# Mutating a nanobody against a Burkholderia RimI-like enzyme

The target is the ribosomal protein S18 acetylase RimI-like enzyme from Burkholderia.

Target sequence: MSGISIRSANIDDAQAIADFHVKVWRHTYRDLAPAQAHAVLDERYRGKRWQEKLASNDGDQLVLIAQTDDRIVGIGAAGAPSEPIFDGRGEIKFLYVDPEFKRRGIGRKLLAQLATHLRRLRYQGAALSVVNGNASAIAFYEALNARFAGEYVDAGPIWRSYNIVMVWDDLANLI

Starting nanobody binder, numbered sequentially rather than by an antibody scheme: DVQLQASGGGSVQAGGSLRLSCVASQNININWLLGWYRQVPGSQRERVALIALRQTDYAGSVEGRFTISRDNAKNSIYLQMNNLKPEDSAVYYCRAVFGNEYWGQGTQVTVSS

Backbone model:
């Protein structure tokens, strides 16, 4: 973690986060997502979505950036559950680390801070969806004692991915 | 791209047992979501049993009577069905998901009173 800091995002980070998100998303799903999804989910599209997200008054939302002096190397987000299948747990909405910066504990530290936030909001547990076939992410969460809690197909329309739901019933395992 | 071949169906008296098998055309591992489903004519296909990671899950109507398992060395998924009831009569389909969804062709199970 030397030389890497974690902080909350603000509205001025929107495009930098979007550019990073496109980069890591395309890498992560290069063999899973259809070409149309890669094309549609570009820097302009995500820039607009991140601007809207960071401007919102959603009191449950936390967006974290892990960065070096002048570039983003990780993002994480948590908030209120977006799907009924999460069963009222707080949601980990994004967790991405630059492939060149993996194995430095960045993902674990982002997740711990997101879980701390969810606990402060009085959630008892955490949930996330992960694309089925994203073996490295599934292995990471399983190593942190997440358990399988369901599956669903994304509503789309851009990509109707097959997702699995992974949960923690006690946030202490993450903090 | 992946083929699943289901077998082991047949006719049995109530209270009897059957074991269904499903062989995948390529290697399976812990990351595959594996399951058995069943369908009677005119109804939606319903989930019977699921393996995901190290966990299994069962429909309430079969819990305690059916056991799903896998043998990764044989690329196979099994459903052991004990204490069969007439209500268990259906076509049984194996399912596998790893990035994409794959289905077996089905095997008929018929349970007589």

All structures and outcomes here are computed predictions, and none has been checked by measurement.

## Round 1: Gly99Ala and Glu101Asp

For Gly99Ala with Glu101Asp, predicted binding to the target is much lower. In the starting binder's CDR3 loop, the Gly99 backbone hydrogen-bonds to target Asn132, while Glu101 rests against target Tyr162 and hydrogen-bonds to it. The variant cannot be placed reliably on the target, and this round does not separate the two mutations. Neither is kept.

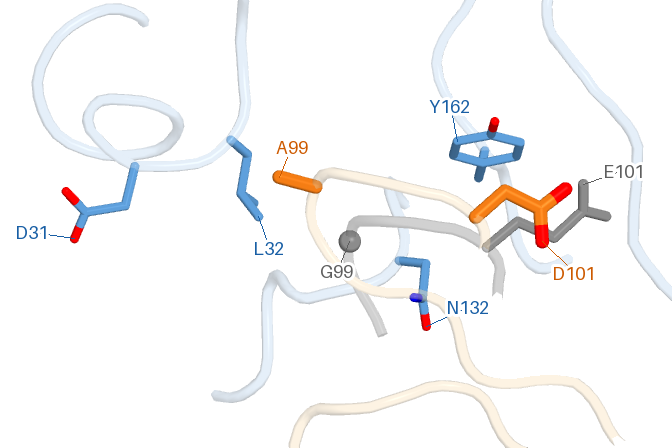
Gly99Ala and Glu101Asp near target Asp31, Leu32, Asn132 and Tyr162, with old side chains gray, new ones orange and target residues blue. The close-ups each come from a single predicted structure, whose polar contacts are dashed; a bond that most other predictions lack is treated as absent in the text.

## Round 2: Gly99Leu and Asn100Tyr

Versus the best design so far, Gly99Leu with Asn100Tyr is predicted to bind worse. Binder position 99 trades its hydrogen bonds to target Asn132 for contact with target Leu32, while position 100 only grazes target Tyr162 either way. Binder Tyr37 gains a hydrogen bond to target Glu151, but binder Glu101 loses its bond to Tyr162. The gains apparently fall short of the losses, and the starting design stays.

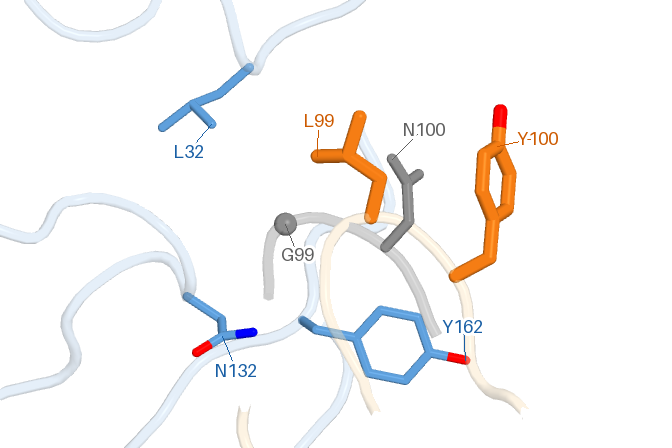
Gly99Leu and Asn100Tyr with target Leu32, Asn132 and Tyr162.

## Round 3: Arg95Lys

The Arg95Lys variant is predicted to lose much of its affinity. Arg95, in the binder's CDR3, forms a salt bridge with Glu151 on a target strand, and with lysine no dependable binding pose emerges. Since lysine is also positive, arginine's longer reach and flat, hydrogen-bonding guanidinium group probably matter. Arg95 stays.

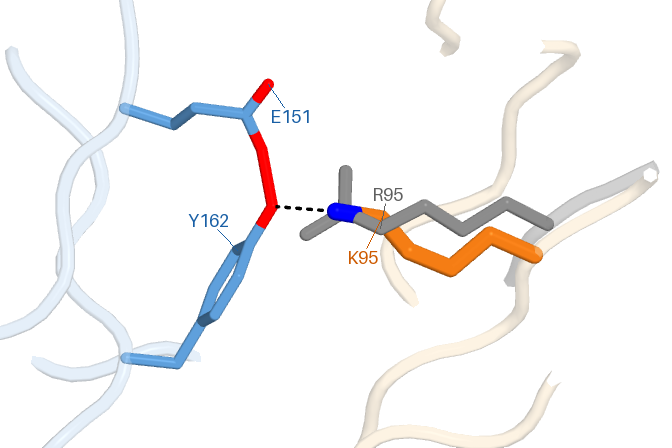
Arg95Lys with target Glu151 and Tyr162.

## Round 4: Glu101Asp

For Glu101Asp alone, predicted binding is about steady. The shorter side chain has no consistent target contact in place of glutamate's with target Tyr162, and the binder sits differently. This suggests that round 1's drop involved Gly99Ala, alone or in combination, though the changed pose makes the comparison uncertain. The mutation is not kept.

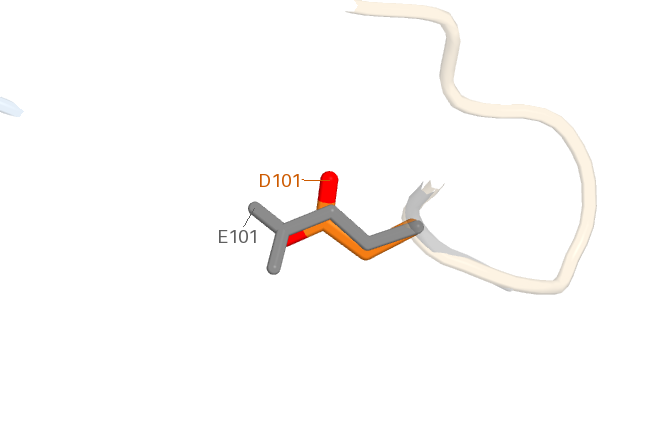
Glu101Asp with the old binder laid onto the new pose and no target residue near enough to draw.

## Round 5: Gln55Met and Gly99Thr

Compared with the best design so far, Gln55Met with Gly99Thr is expected to bind better. In the binder's CDR2, Gln55 lies against target Arg147 and Phe148 and hydrogen-bonds to the Phe148 backbone. Methionine gives up that bond and nestles against target Glu142, Phe148 and Met166, a largely nonpolar spot that should suit its flexible, greasy chain. Binder Thr99 touches target Leu32 instead of bonding to target Asn132.

Elsewhere, binder Tyr37 gains a hydrogen bond to target Glu151, binder Leu50 meets target Gly150, and binder Asp57 meets Phe148. Binder Glu101 loses its hydrogen bond to target Tyr162. Several of these shifts also occur in round 2, which makes the methionine a tempting explanation, but neither mutation is tested alone. Both are carried forward.

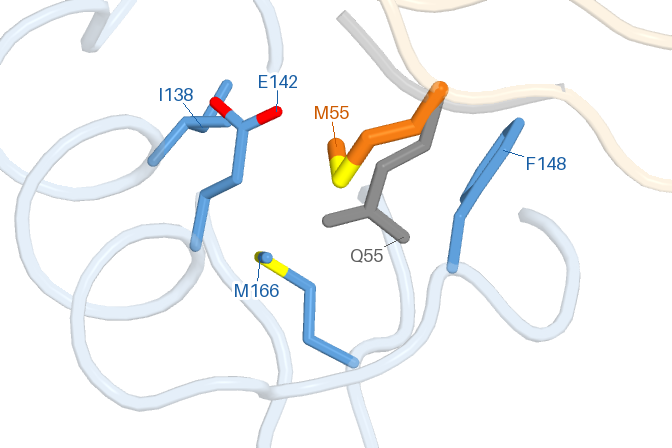
Gln55Met with target Ile138, Glu142, Phe148 and Met166, the old binder laid onto the new pose.

## Round 6: Leu50Met and Asn100Arg

The Leu50Met and Asn100Arg variant roughly keeps its predicted affinity. In the binder's CDR2, Leu50 touches target Phe148 and Gly150, whereas methionine touches Phe148 and Glu151, so one nonpolar chain seems able to replace the other. Binder Arg100, like asparagine, hardly reaches target Tyr162. Neither mutation is kept.

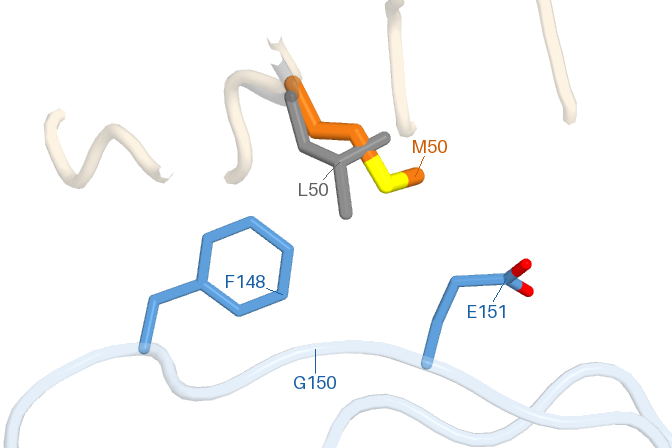
Leu50Met with target Phe148, Gly150 and Glu151.

## Round 7: Leu53Trp

For Leu53Trp, predicted binding is higher. Leu53, in the binder's CDR2, contacts only Ile138 on a target helix. Tryptophan spreads across target Ala135, Ile138 and Ala139 and hydrogen-bonds to target Glu142, while neighboring binder Ala52 gains contact with target Ile164. The small alanines likely leave room for a broad ring, whose NH can donate a hydrogen bond to the acid beside them. Trp53 is carried forward.

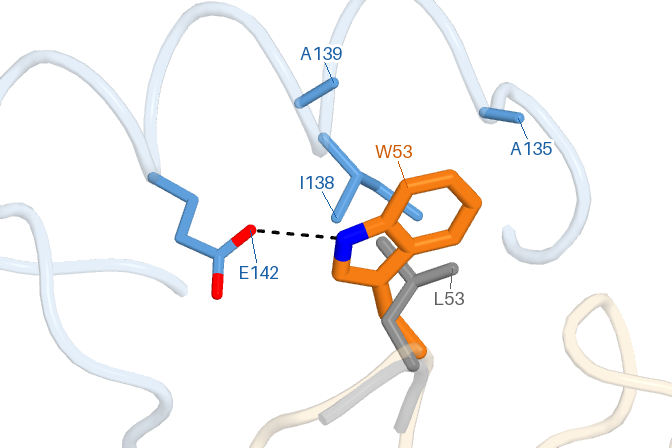
Leu53Trp with target Ala135, Ile138, Ala139 and Glu142.

## Round 8: Trp53Ile and Thr99Leu

Against the best design so far, Trp53Ile with Thr99Leu is predicted to bind far worse. Binder Ile53 retains only target Ile138, losing the helix alanines and the hydrogen bond to target Glu142, and binder Ala52 parts from target Ile164. Binder Leu99 touches target Leu32, as threonine does. The visible losses point to position 53, but Leu99 also appears in round 2's weaker variant and may contribute. Both are discarded.

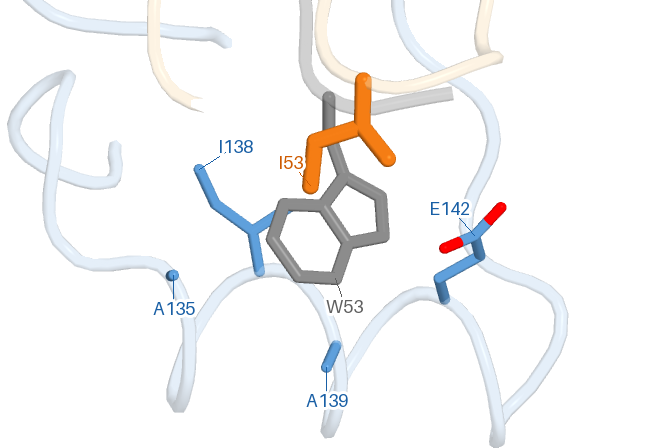
Trp53Ile with target Ala135, Ile138, Ala139 and Glu142.

## Round 9: Asn100Gln

The Asn100Gln variant is expected to hold about the same affinity. Both amides merely brush target Tyr162, so lengthening this binder side chain apparently offers the interface nothing new. Asn100 stays.

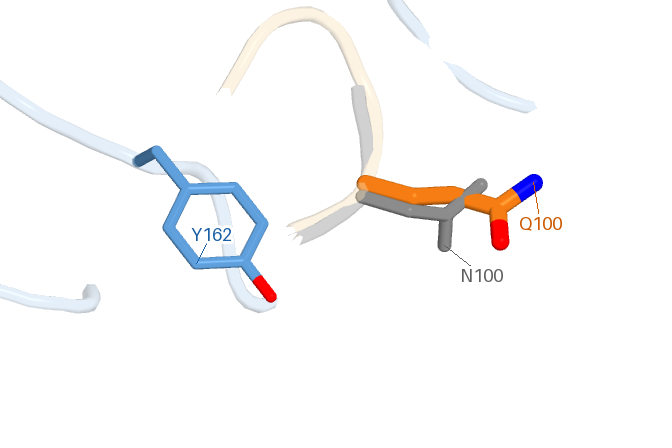
Asn100Gln with target Tyr162.

## Round 10: Arg95His

For Arg95His, computed binding is much lower. The binder, which had a salt bridge from Arg95 to target Glu151, no longer settles into a reliable pose. Histidine is shorter and mostly uncharged at neutral pH, so it is probably a poor partner for that glutamate. Arg95 is retained.

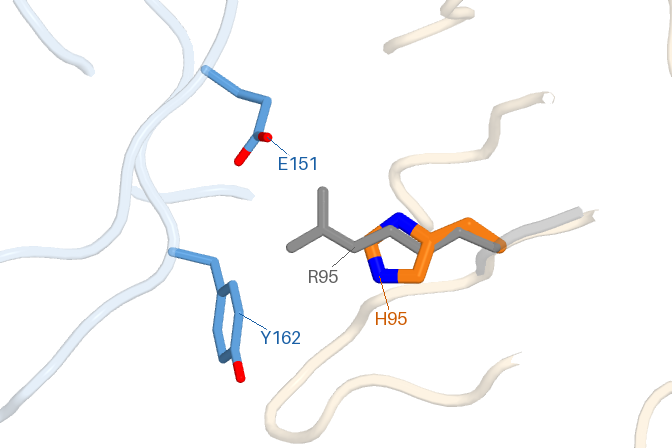
Arg95His with target Glu151 and Tyr162.

## Round 11: Leu33Arg

Relative to the best design so far, Leu33Arg is predicted to bind far worse. Leu33, in the binder's CDR1, rests on target Glu151 and Ile164. An arginine might seem a natural partner for the glutamate, but the variant has no trustworthy pose. A long, charged chain may be hard to accommodate where leucine fits, especially with binder Arg95 already pairing with Glu151. Leu33 stays.

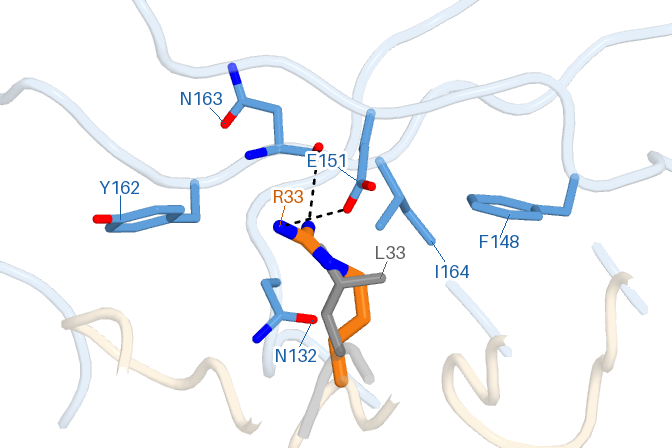
Leu33Arg with target Asn132, Phe148, Glu151, Tyr162, Asn163 and Ile164.

## Round 12: Arg95Gly

The Arg95Gly variant suffers a large loss of predicted affinity. Glycine has no side chain to pair with target Glu151, and the binder's placement again becomes uncertain. Together with the lysine and histidine results, this suggests that the arginine salt bridge anchors the interface. The mutation is dropped.

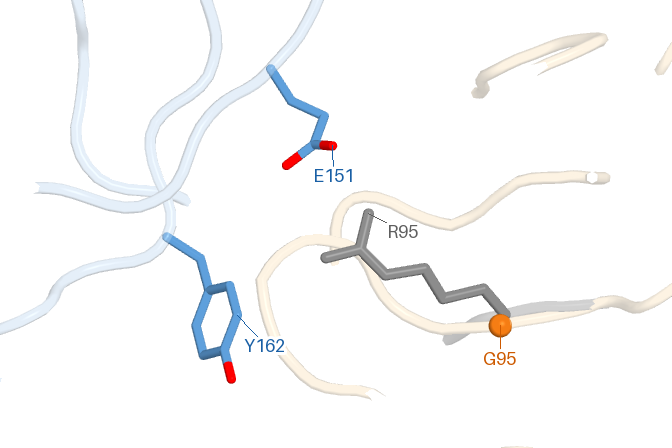
Arg95Gly with target Glu151 and Tyr162, the variant laid onto the earlier design's pose.

## Round 13: Leu50Lys

For Leu50Lys, predicted binding is lower. Binder Leu50 by now lies across target Phe148, Gly150 and Glu151. Lysine keeps Phe148 and forms a salt bridge with Glu151, but leaves Gly150. Meanwhile, binder Leu33 loses target Ile164, and binder Arg54 loses its salt bridge with target Glu142. The new charge pair seems to cost more in surrounding fit than it returns, so Leu50 stays.

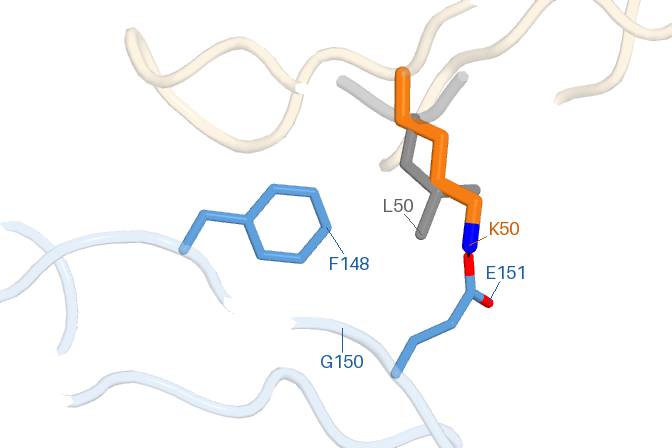
Leu50Lys with target Phe148, Gly150 and Glu151.

## Round 14: Met55Arg

Versus the best design so far, Met55Arg is expected to bind much worse. Binder Met55 sits against target Phe148 and Met166, and with arginine the complex cannot be modelled with confidence. Although target Glu142 is nearby, putting a bulky charged group against those nonpolar side chains is probably costly. Met55 remains.

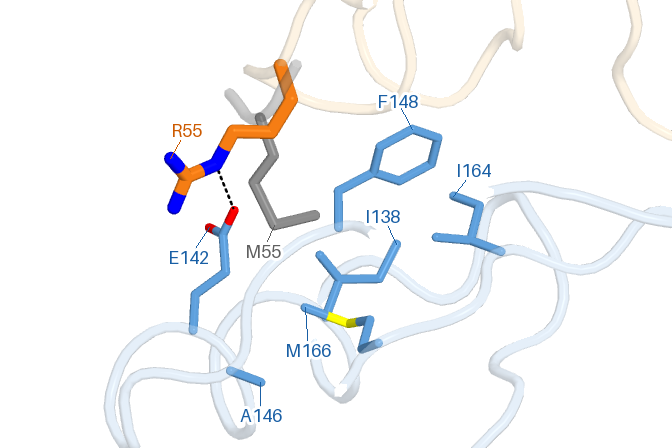
Met55Arg with target Ile138, Glu142, Ala146, Phe148, Ile164 and Met166.

## Round 15: Ile51Tyr and Asn100Leu

The Ile51Tyr and Asn100Leu variant keeps roughly the same predicted affinity. Before and after, binder position 51 only skims target Phe148, and position 100 only skims target Tyr162. Larger or greasier side chains likely add little where they scarcely meet the target. Neither is kept.

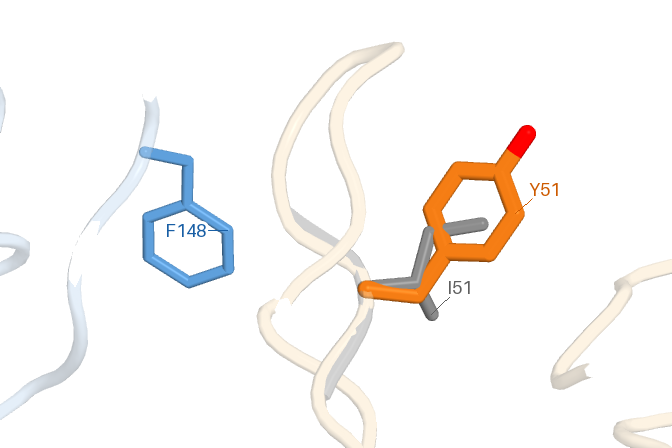
Ile51Tyr with target Phe148.

## Round 16: Leu50Val

For Leu50Val, modelled binding is lower. Valine still touches target Phe148 but loses leucine's contacts with target Gly150 and Glu151, and binder Leu33 again parts from target Ile164. With methionine tolerated and lysine unfavorable, the position appears to need both nonpolar character and enough length. Leu50 is retained.

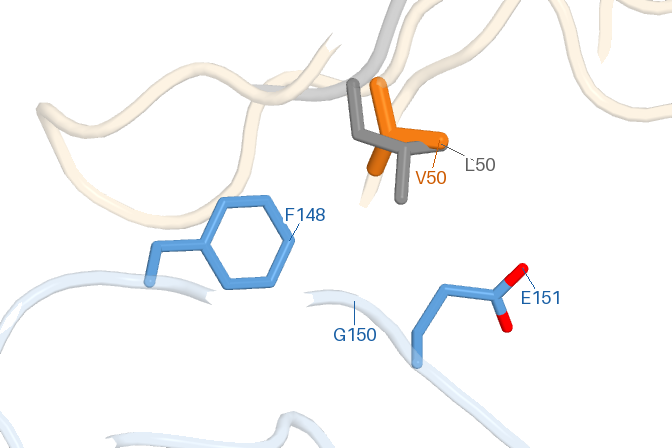
Leu50Val with target Phe148, Gly150 and Glu151.

## Round 17: Asn31Arg

Compared with the best design so far, Asn31Arg is predicted to bind better. Asn31, in the binder's CDR1, hydrogen-bonds through its backbone to target Asn132. Arginine preserves that bond, adds a salt bridge with target Asp31, and lies against target Gly133 while hydrogen-bonding to its backbone. The long side chain likely helps because it reaches new polar partners on the target's loops without giving up the existing bond. Arg31 is carried forward.

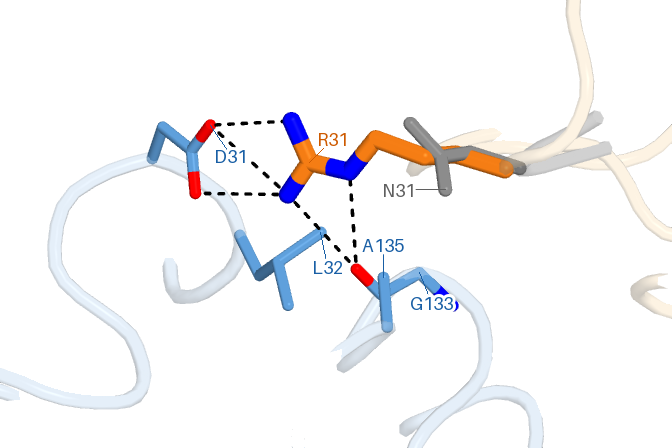
Asn31Arg with target Asp31, Leu32, Gly133 and Ala135.

## Round 18: Asn100Gln

The Asn100Gln variant, now made alongside Arg31, essentially keeps its predicted affinity. As in round 9, either side chain at this binder position makes only glancing contact with target Tyr162. The mutation is not adopted.

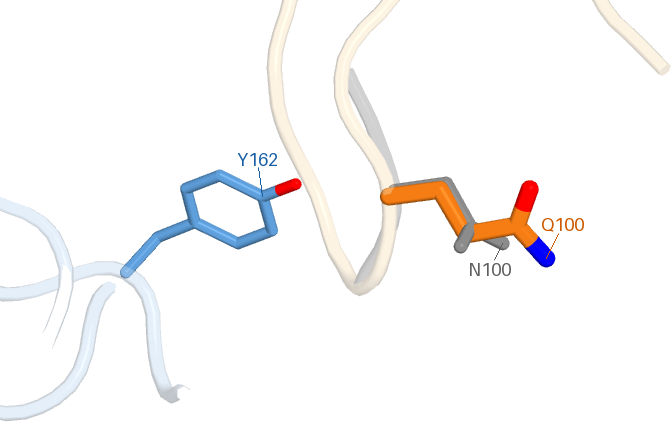
Asn100Gln with target Tyr162.

## What this target wants from a binder

The best design overall comes from round 17 and carries Asn31Arg, Leu53Trp, Gln55Met and Gly99Thr. It is predicted to bind far better than the starting nanobody, with a confidently modelled interface.

Final sequence: DVQLQASGGGSVQAGGSLRLSCVASQNINIRWLLGWYRQVPGSQRERVALIAWRMTDYAGSVEGRFTISRDNAKNSIYLQMNNLKPEDSAVYYCRAVFTNEYWGQGTQVTVSS

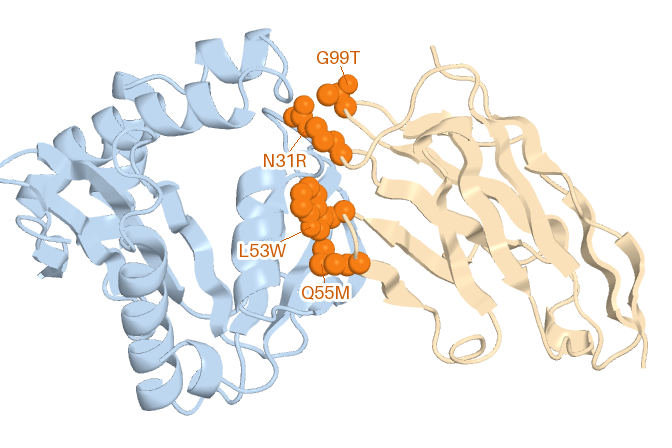
The whole final complex, with the target pale blue, the binder pale orange and side chains that differ from the start as orange spheres.

The predictions favor a nonpolar center laid over the target's strands. Binder Leu33, Leu50, Ala52 and Met55 together cover target Phe148, Gly150, Ile164 and Met166. Position 50 suits leucine, or apparently methionine, while valine seems too short. On the adjoining helix, binder position 53 favors tryptophan, which covers target Ala135, Ile138 and Ala139 and hydrogen-bonds to target Glu142.

They also favor arginines that meet the target's acids. Binder Arg95 pairs with target Glu151, and none of lysine, histidine or glycine can replace it. Binder Arg31 reaches target Asp31. Binder Arg54 pairs with target Glu142 and framework Tyr37 hydrogen-bonds to Glu151, though neither is tested by mutation.

In the binder's CDR3, Val97 hydrogen-bonds through its backbone to target Asn132, and Phe98 and Thr99 rest on target Leu32. Threonine is the best-supported choice at 99, although that position is only ever changed alongside another. Binder positions 51 and 100 appear to offer little.

Above all, the predictions argue against losing Arg95, shrinking the side chains at binder positions 50 or 53, and placing positive charge at 33, 50 or 55, even with an acidic target residue close by.